Tuning a nanobody against a fungal EthD domain protein

The target is an EthD domain-containing protein from Fonsecaea: MTVTQVYVLYKAPHLTADQFKHHYETSHAPLVRELVGDKAELPLLYKRHYVVKQGDAPPAPGVASVDFDAITTLVFRDQAAADKFAEVITRPGNKERAEADSAKFLDLSRGGAVLVETSEKF

The starting nanobody, numbered sequentially along its chain rather than by an antibody scheme: QVQLVESGGGLVQAGGSLRLSCAASGSISSFARVGWYRQAPGKQRELVAAIVGYIFIHYADSVKGRFTLSRDNAKNTVYLQMNSLKPEDTAVYYCNVEDKRSYWGQGTQVTVSS

Modelled complex:
Amino acid sequence: MTVTQVYVLYKAPHLTADQFKHHYETSHAPLVRELVGDKAELPLLYKRHYVVKQGDAPPAPGVASVDFDAITTLVFRDQAAADKFAEVITRPGNKERAEADSAKFLDLSRGGAVLVETSEKF
Amino acid sequence: QVQLVESGGGLVQAGGSLRLSCAASGSISSFARVGWYRQAPGKQRELVAAIVGYIFIHYADSVKGRFTLSRDNAKNTVYLQMNSLKPEDTAVYYCNVEDKRSYWGQGTQVTVSS
Repeated sequence: MTVTQVYVLYKAPHLTADQFKHHYETSHAPLVRELVGDKAELPLLYKRHYVVKQGDAPPAPGVASVDFDAITTLVFRDQAAADKFAEVITRPGNKERAEADSAKFLDLSRGGAVLVETSEKF
Repeated sequence: QVQLVESGGGLVQAGGSLRLSCAASGSISSFARVGWYRQAPGKQRELVAAIVGYIFIHYADSVKGRFTLSRDNAKNTVYLQMNSLKPEDTAVYYCNVEDKRSYWGQGTQVTVSS
């Protein structure tokens, strides 16, 4: 049975939304891939959903108001795969690199994991 | 079933340090939310620090810069390093794990004398 992990993320206050997305795509996601290497199974899915922010125009009626900047979904083949991925990412050395890179683009005082139950069927 | 056992509490003078440990018996998901809450006499239990994802650690404003939360998945143990302790840190500290169910330890007393 697959395992889904969901994060709600806030950009670092000094970044624009474009800078946040750029760092996530060009630095952080590749770093995650590098740290895992061949030591653990990659997630089946690693989706980064960026909230489209309203510019100077007033909010459109019926649009939900949210203040987070991204939702990230990871899907693993099973719990053992998810646990191994976590173990590798949090090894000494790897953990410090992941934390340092995250601090460049995330507000780590906000957001984080959202515990979910997942349903896929209609 | 998961059981949580706290240790490391005690009496310490202001400015001192303590390290709390929470050992878990049983299987805990690596994605589980783990952390520490505290309750002073006559007050409600409040969050001190929690790991809410592998590297996301949330601290109460009153402890930021003084307390450090860490997790050792191999030992199934969560630690709270408490430095520069103040009398207002006096409380019973509880280990908490949130997964499919909510688990609490019995608590460990921390007393900071002025």

All structures and effects of sequence changes described here are computed predictions, not measurements.

The first variant combines F31Y and R33G in the binder's CDR1 with D99N in CDR3, and predicted binding worsens. In the starting design, F31 rests against the target's Q5, Y7 and A113, R33 lies on its L115, and D99 only grazes that leucine. The variant has no reliable pose. Stripping the side chain from position 33 may contribute, but the substitutions cannot be separated, and the starting sequence remains the working design.

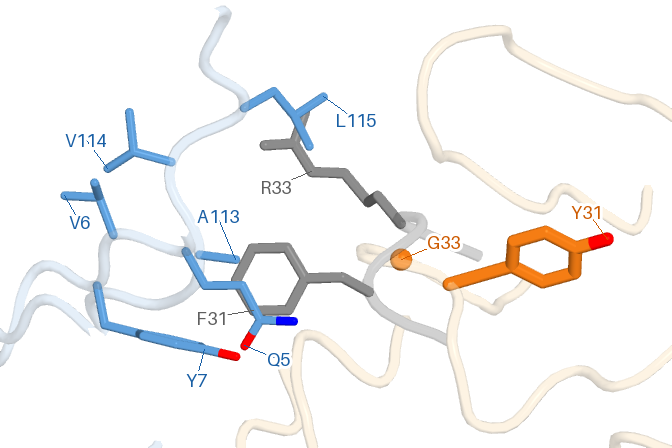
F31Y and R33G near target Q5, Y7, A113 and L115, with old side chains in gray, new ones in orange and target residues in blue. Here and below, any dashes link polar atoms that lie close in one sampled model; the description keeps to bonds found in a majority of the models.

Were the binder to take on V52W in CDR2, the predicted result would be a large improvement in binding. Valine reaches only the target's G112, while tryptophan spreads over L9, G111, G112 and A113. Glycines leave the backbone exposed, which probably suits a broad, flat ring. The pose also shifts: the binder's F31, Y54 and I55 gain packing on target V114, Q5 and A98 respectively, while its S30 loses a hydrogen bond to D83 and its F56 leaves G112. V52W joins the working design.

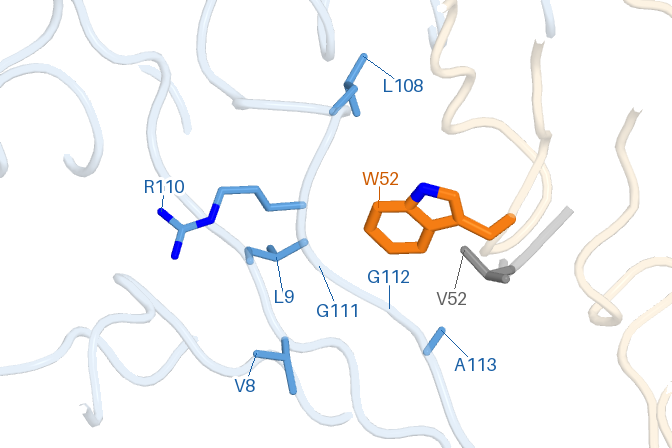
V52W beside target L9, G111, G112 and A113.

Against the working design, W52Y with Y54F likely loses on binding by a wide margin. These CDR2 substitutions shrink the ring over the target's G111 to A113 and remove the hydroxyl from Y54, which hydrogen bonds to target Q5. The model cannot place this variant with confidence, so the share of each change is unknown. Neither is kept.

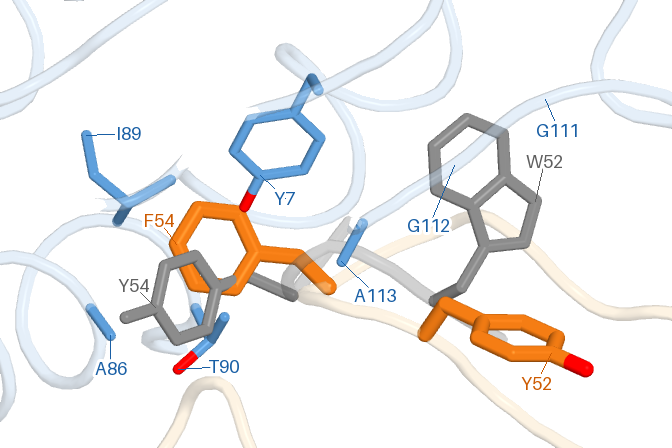
W52Y and Y54F with target Y7, A86, I89 and G111 to A113.

With F56Y and I57Y, also in CDR2, predicted binding improves. Y56 keeps the phenylalanine's packing against the target's Y7, S102, L106 and L108, and adds a hydrogen bond to H28. Y57 lies against target E99, as the isoleucine did. A hydroxyl finding a polar partner beside a largely hydrophobic site is a plausible source of the gain, although position 57 may share the credit. Both tyrosines are carried forward.

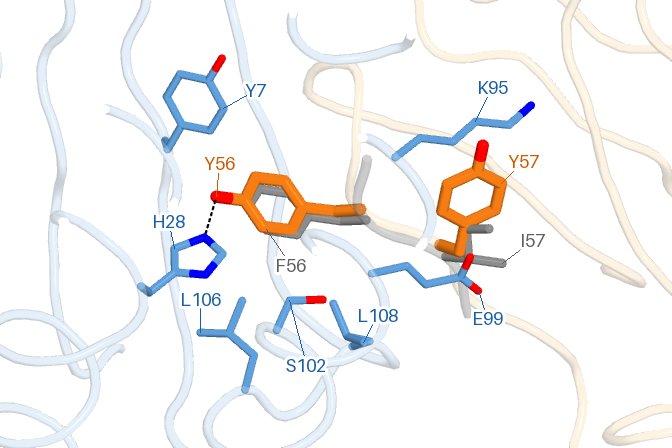
F56Y and I57Y among target Y7, H28, K95, E99, S102, L106 and L108.

Were the binder to adopt W52L, Y57R and H58V, the expected result would be a large loss of binding. Leucine replaces the ring on the target's glycines, and valine replaces a histidine that touches target L108 and S109 and hydrogen bonds to the L108 backbone. Arginine might seem a natural partner for the target's E99, but no dependable pose emerges to show such a pairing. The working design stays as it is.

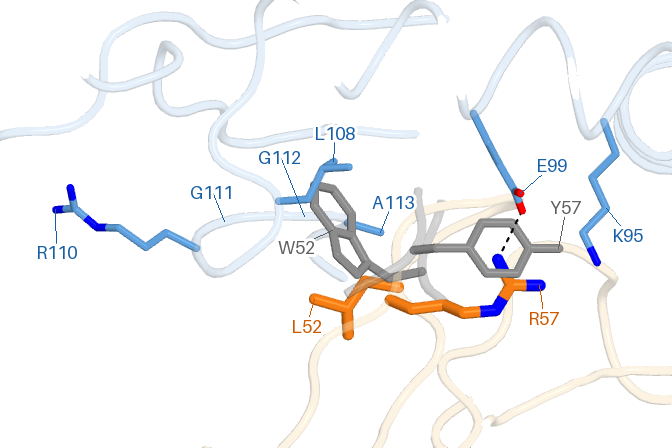
W52L and Y57R near target K95, E99, L108 and G111 to A113.

Compared with the working design, W52F alone likely loses heavily on binding. Phenylalanine still covers the target's L9, G111 and G112, giving up A113 and picking up Y7 and L108. Those contacts look reasonable and do not explain so large a drop. With the binder's other residues as they are, tryptophan is preferred and stays.

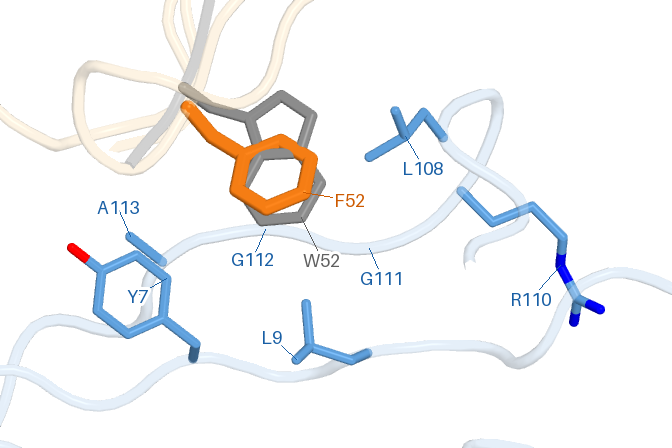
W52F with target Y7, L9, L108 and G111 to A113.

Predicted binding with W52I and H58P worsens sharply. Isoleucine touches only the target's A113, and proline makes no lasting contact where histidine held L108 and S109. The pose shifts, so that the binder's S30 regains its hydrogen bond to target D83 and its I55 moves from I89 and A98 to Y7. Its Y56 also loses the bond to target H28. The pair seems to unseat CDR2, and it is dropped.

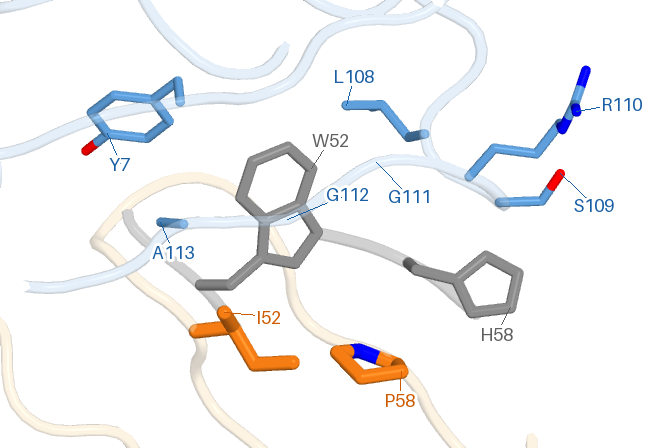
W52I and H58P beside target Y7 and L108 to A113.

Giving the binder Y56L would bring a large predicted loss of binding. The tyrosine sits among the target's Y7, S102, L106 and L108 and bonds to H28, whereas the leucine variant has no trustworthy pose. Leucine is hydrophobic but shorter, with neither ring nor hydroxyl, which suggests that a greasy side chain is not enough here. Y56 stays.

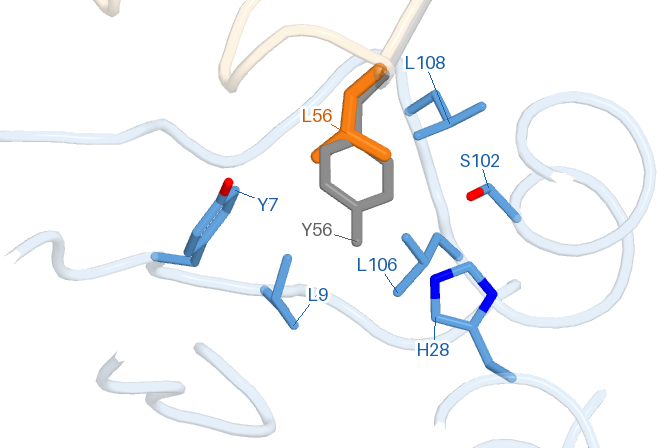
Y56L among target Y7, L9, H28, S102, L106 and L108.

Set against the working design, Y56K with Y57W likely loses on binding by a long way. Lysine brings a charge to the position that packs on the target's L106 and L108, and tryptophan adds bulk next to its E99. Burying that charge could be costly, but without a credible pose this remains a guess. Both are discarded.

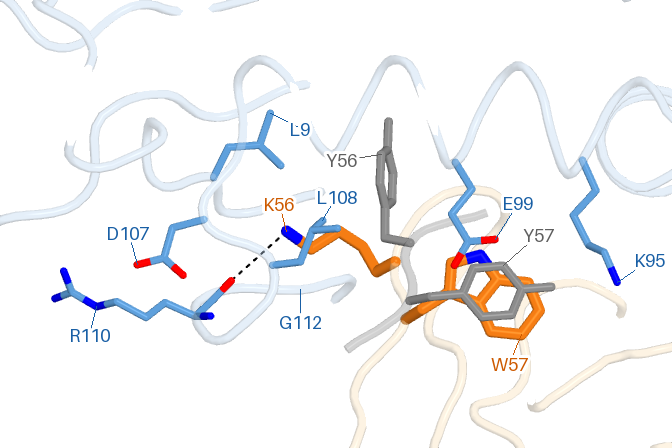
Y56K and Y57W near target L9, K95, E99 and L108.

With Y56M, computed binding worsens greatly. Methionine still reaches the target's Y7, L106 and L108, but loses the contact with S102 and the hydrogen bond to H28. As with leucine, a side chain without a ring appears to be a poor stand-in at this site. The working design keeps its tyrosine.

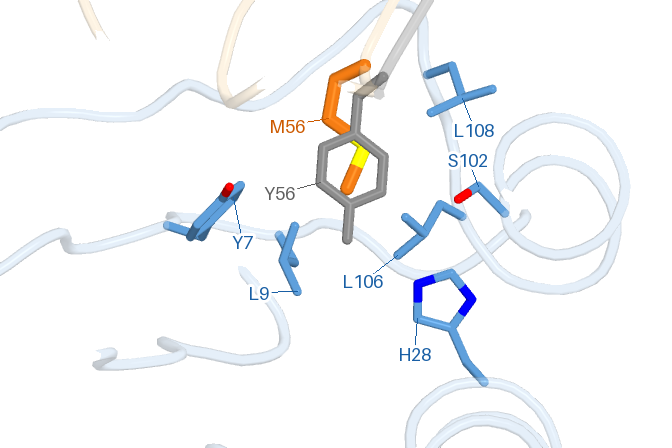
Y56M with target Y7, H28, S102, L106 and L108.

Were the binder to take on Y57M, the modelled result would be a large loss of binding. Methionine lies against the target's E99 just as tyrosine does, so the contacts do not account for the difference. The comparison does show that position 57 matters in its own right, and Y57 is retained.

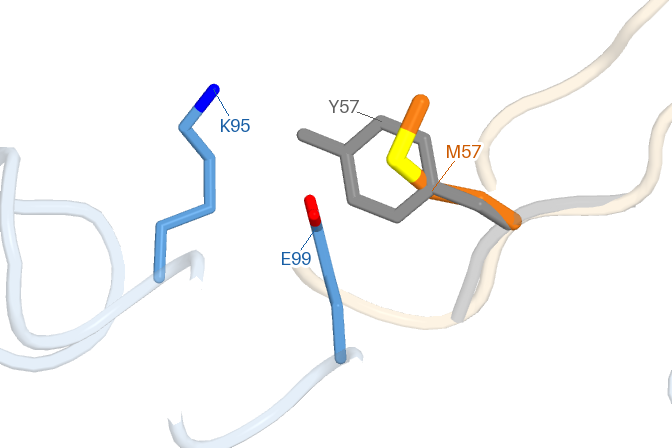
Y57M beside target K95 and E99.

Against the working design, W52V, Y56F and R101G together likely lose badly on binding. The first two restore starting residues, giving up the ring over the target's glycines and the hydroxyl that bonds to its H28. The binder's R101, in CDR3, has no consistent contact to lose. No reliable pose is found. Undoing earlier changes at 52 and 56 is the likelier cause, though an indirect effect of the new glycine is possible. None is kept.

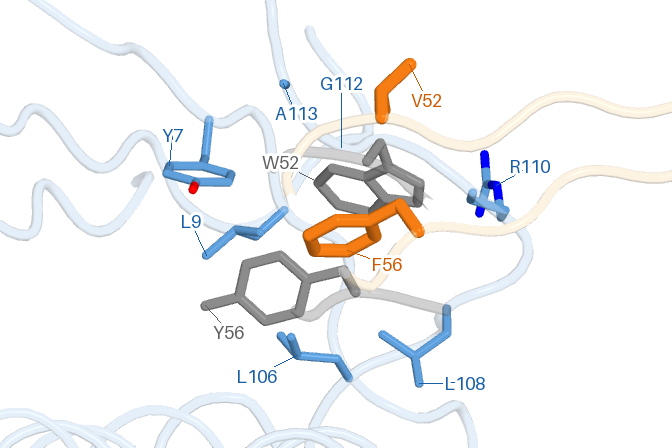
Y56F and W52V near target Y7, L9, L106, L108, G112 and A113.

Predicted binding with Y54F alone worsens. The ring still packs on the target's Q5 and A86, but the hydrogen bond to Q5 and the contact with I89 disappear. With the present neighbors in the binder, the hydroxyl seems to be useful, so the working design keeps Y54.

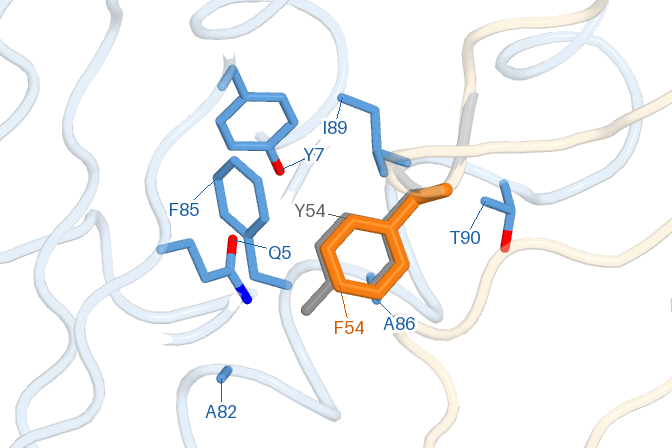
Y54F with target Q5, A86, I89 and T90.

Introducing S30T in CDR1 with G53Q and Y56H in CDR2 would cause a large predicted loss of binding. The binder's S30 only brushes target D83 and A86, and its G53 just reaches Y7 and A113, where a glutamine may not have room. Histidine at 56 offers a smaller, more polar ring to the target's leucines. The variant cannot be placed confidently, leaving the cause open, and it is set aside.

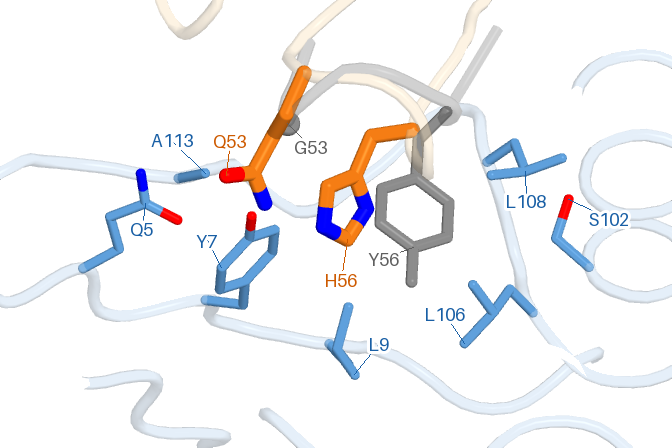
Y56H and G53Q, laid onto the earlier design's pose, near target Q5, Y7, S102, L106, L108 and A113.

Against the working design, the combination of F31I, W52F and Y54F likely wins on binding. I31 keeps the target's Q5, A113, V114 and L115 but lets go of Y7, which F52 now touches along with L9, L108, G111 and G112. F54 leaves target Q5 and I89 and rests on A86 and T90. Elsewhere, the binder's S29 gains packing on L115, and its R33 forms hydrogen bonds to the backbone of L108 and S109.

W52F and Y54F were each unfavorable alone, so their effects depend on context. Perhaps the smaller residue at 31 lets the rings settle differently around target Y7, but F31I is never tested by itself. All three enter the working design.

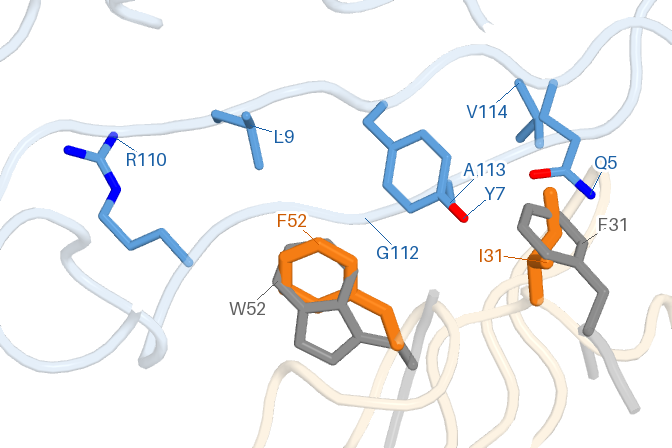
W52F and F31I with target Q5, Y7, L9, G112, A113 and V114.

With F52L, F54Y and Y56N, predicted binding worsens severely. The variant removes both rings that pack against the target's Y7 and L108, while returning a hydroxyl to position 54. No convincing pose remains. This fits the earlier losses with leucine at 52 and nonaromatic residues at 56, without singling out either. The working design is unchanged.

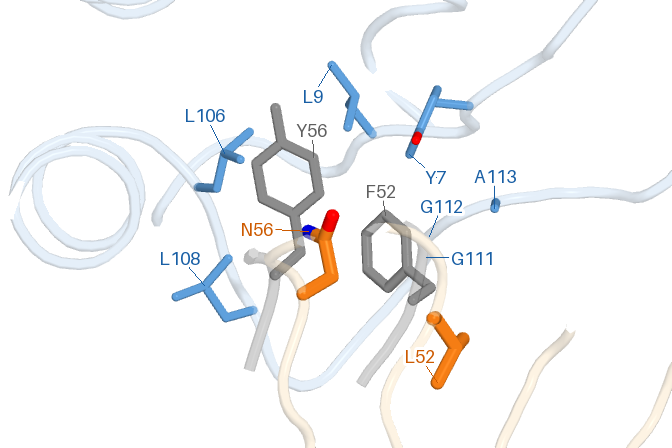
F52L and Y56N among target Y7, L9, L106, L108 and G111 to A113.

Were the binder to take on F52I, F54Y and H58Y, the expected result would be a large loss of binding. Isoleucine holds only the target's G112, Y54 recovers its hydrogen bond to Q5, and Y58 packs on L108 and S109 as histidine did. The binder's S29 loses target L115, and its R33 loses the backbone bonds to L108 and S109. The restored bond to Q5 apparently cannot offset the rest, and the variant is not adopted.

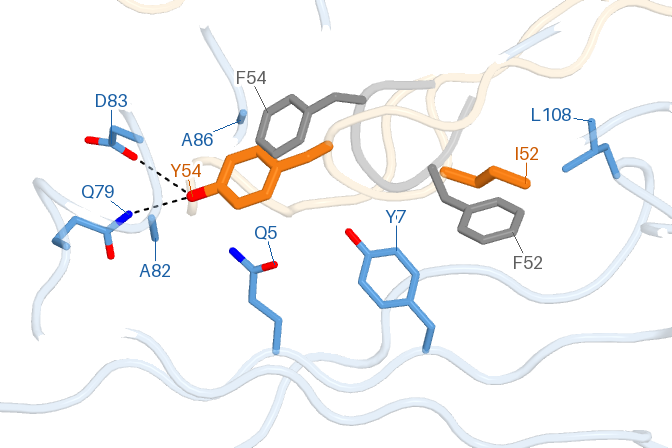
F52I and F54Y near target Q5, Y7, A86 and L108.

The best design carries F31I, V52F, Y54F, F56Y and I57Y. It has a confidently modelled interface and is predicted to bind far better than the start: QVQLVESGGGLVQAGGSLRLSCAASGSISSIARVGWYRQAPGKQRELVAAIFGFIYYHYADSVKGRFTLSRDNAKNTVYLQMNSLKPEDTAVYYCNVEDKRSYWGQGTQVTVSS

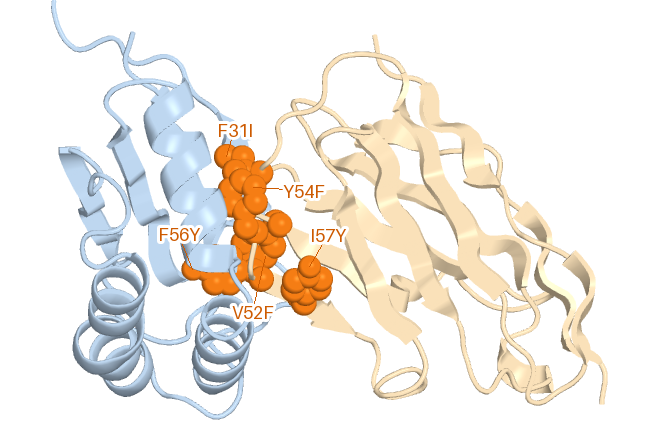
The final complex, with the target in pale blue, the binder in pale orange and side chains that differ from the start as orange spheres.

The predictions favor an interface carried mainly by aromatic residues in the binder's CDR2. Position 52 wants a ring over the target's L9, G111 and G112. Position 56 does best as tyrosine, packed among target Y7, S102, L106 and L108 and hydrogen bonded to H28. Tyrosine is also favored at 57, where in the final model it lies along the target's helical K95 and E99 and bonds to K95.

Around this core, the favored binder has a hydrophobic residue at 31 on the target's strands, a ring at 54 against A86, and H58 on the loop at L108 and S109. R33 bonds to that loop's backbone, though neither it nor H58 is tested alone. Positions 31, 52 and 54 are best chosen as a set: F31, W52 and Y54 go together, and I31, F52 and F54 score better still. The predictions argue against aliphatic residues at 52, nonaromatic residues at 56 and methionine at 57, and against dismissing a substitution only because it fares poorly alone.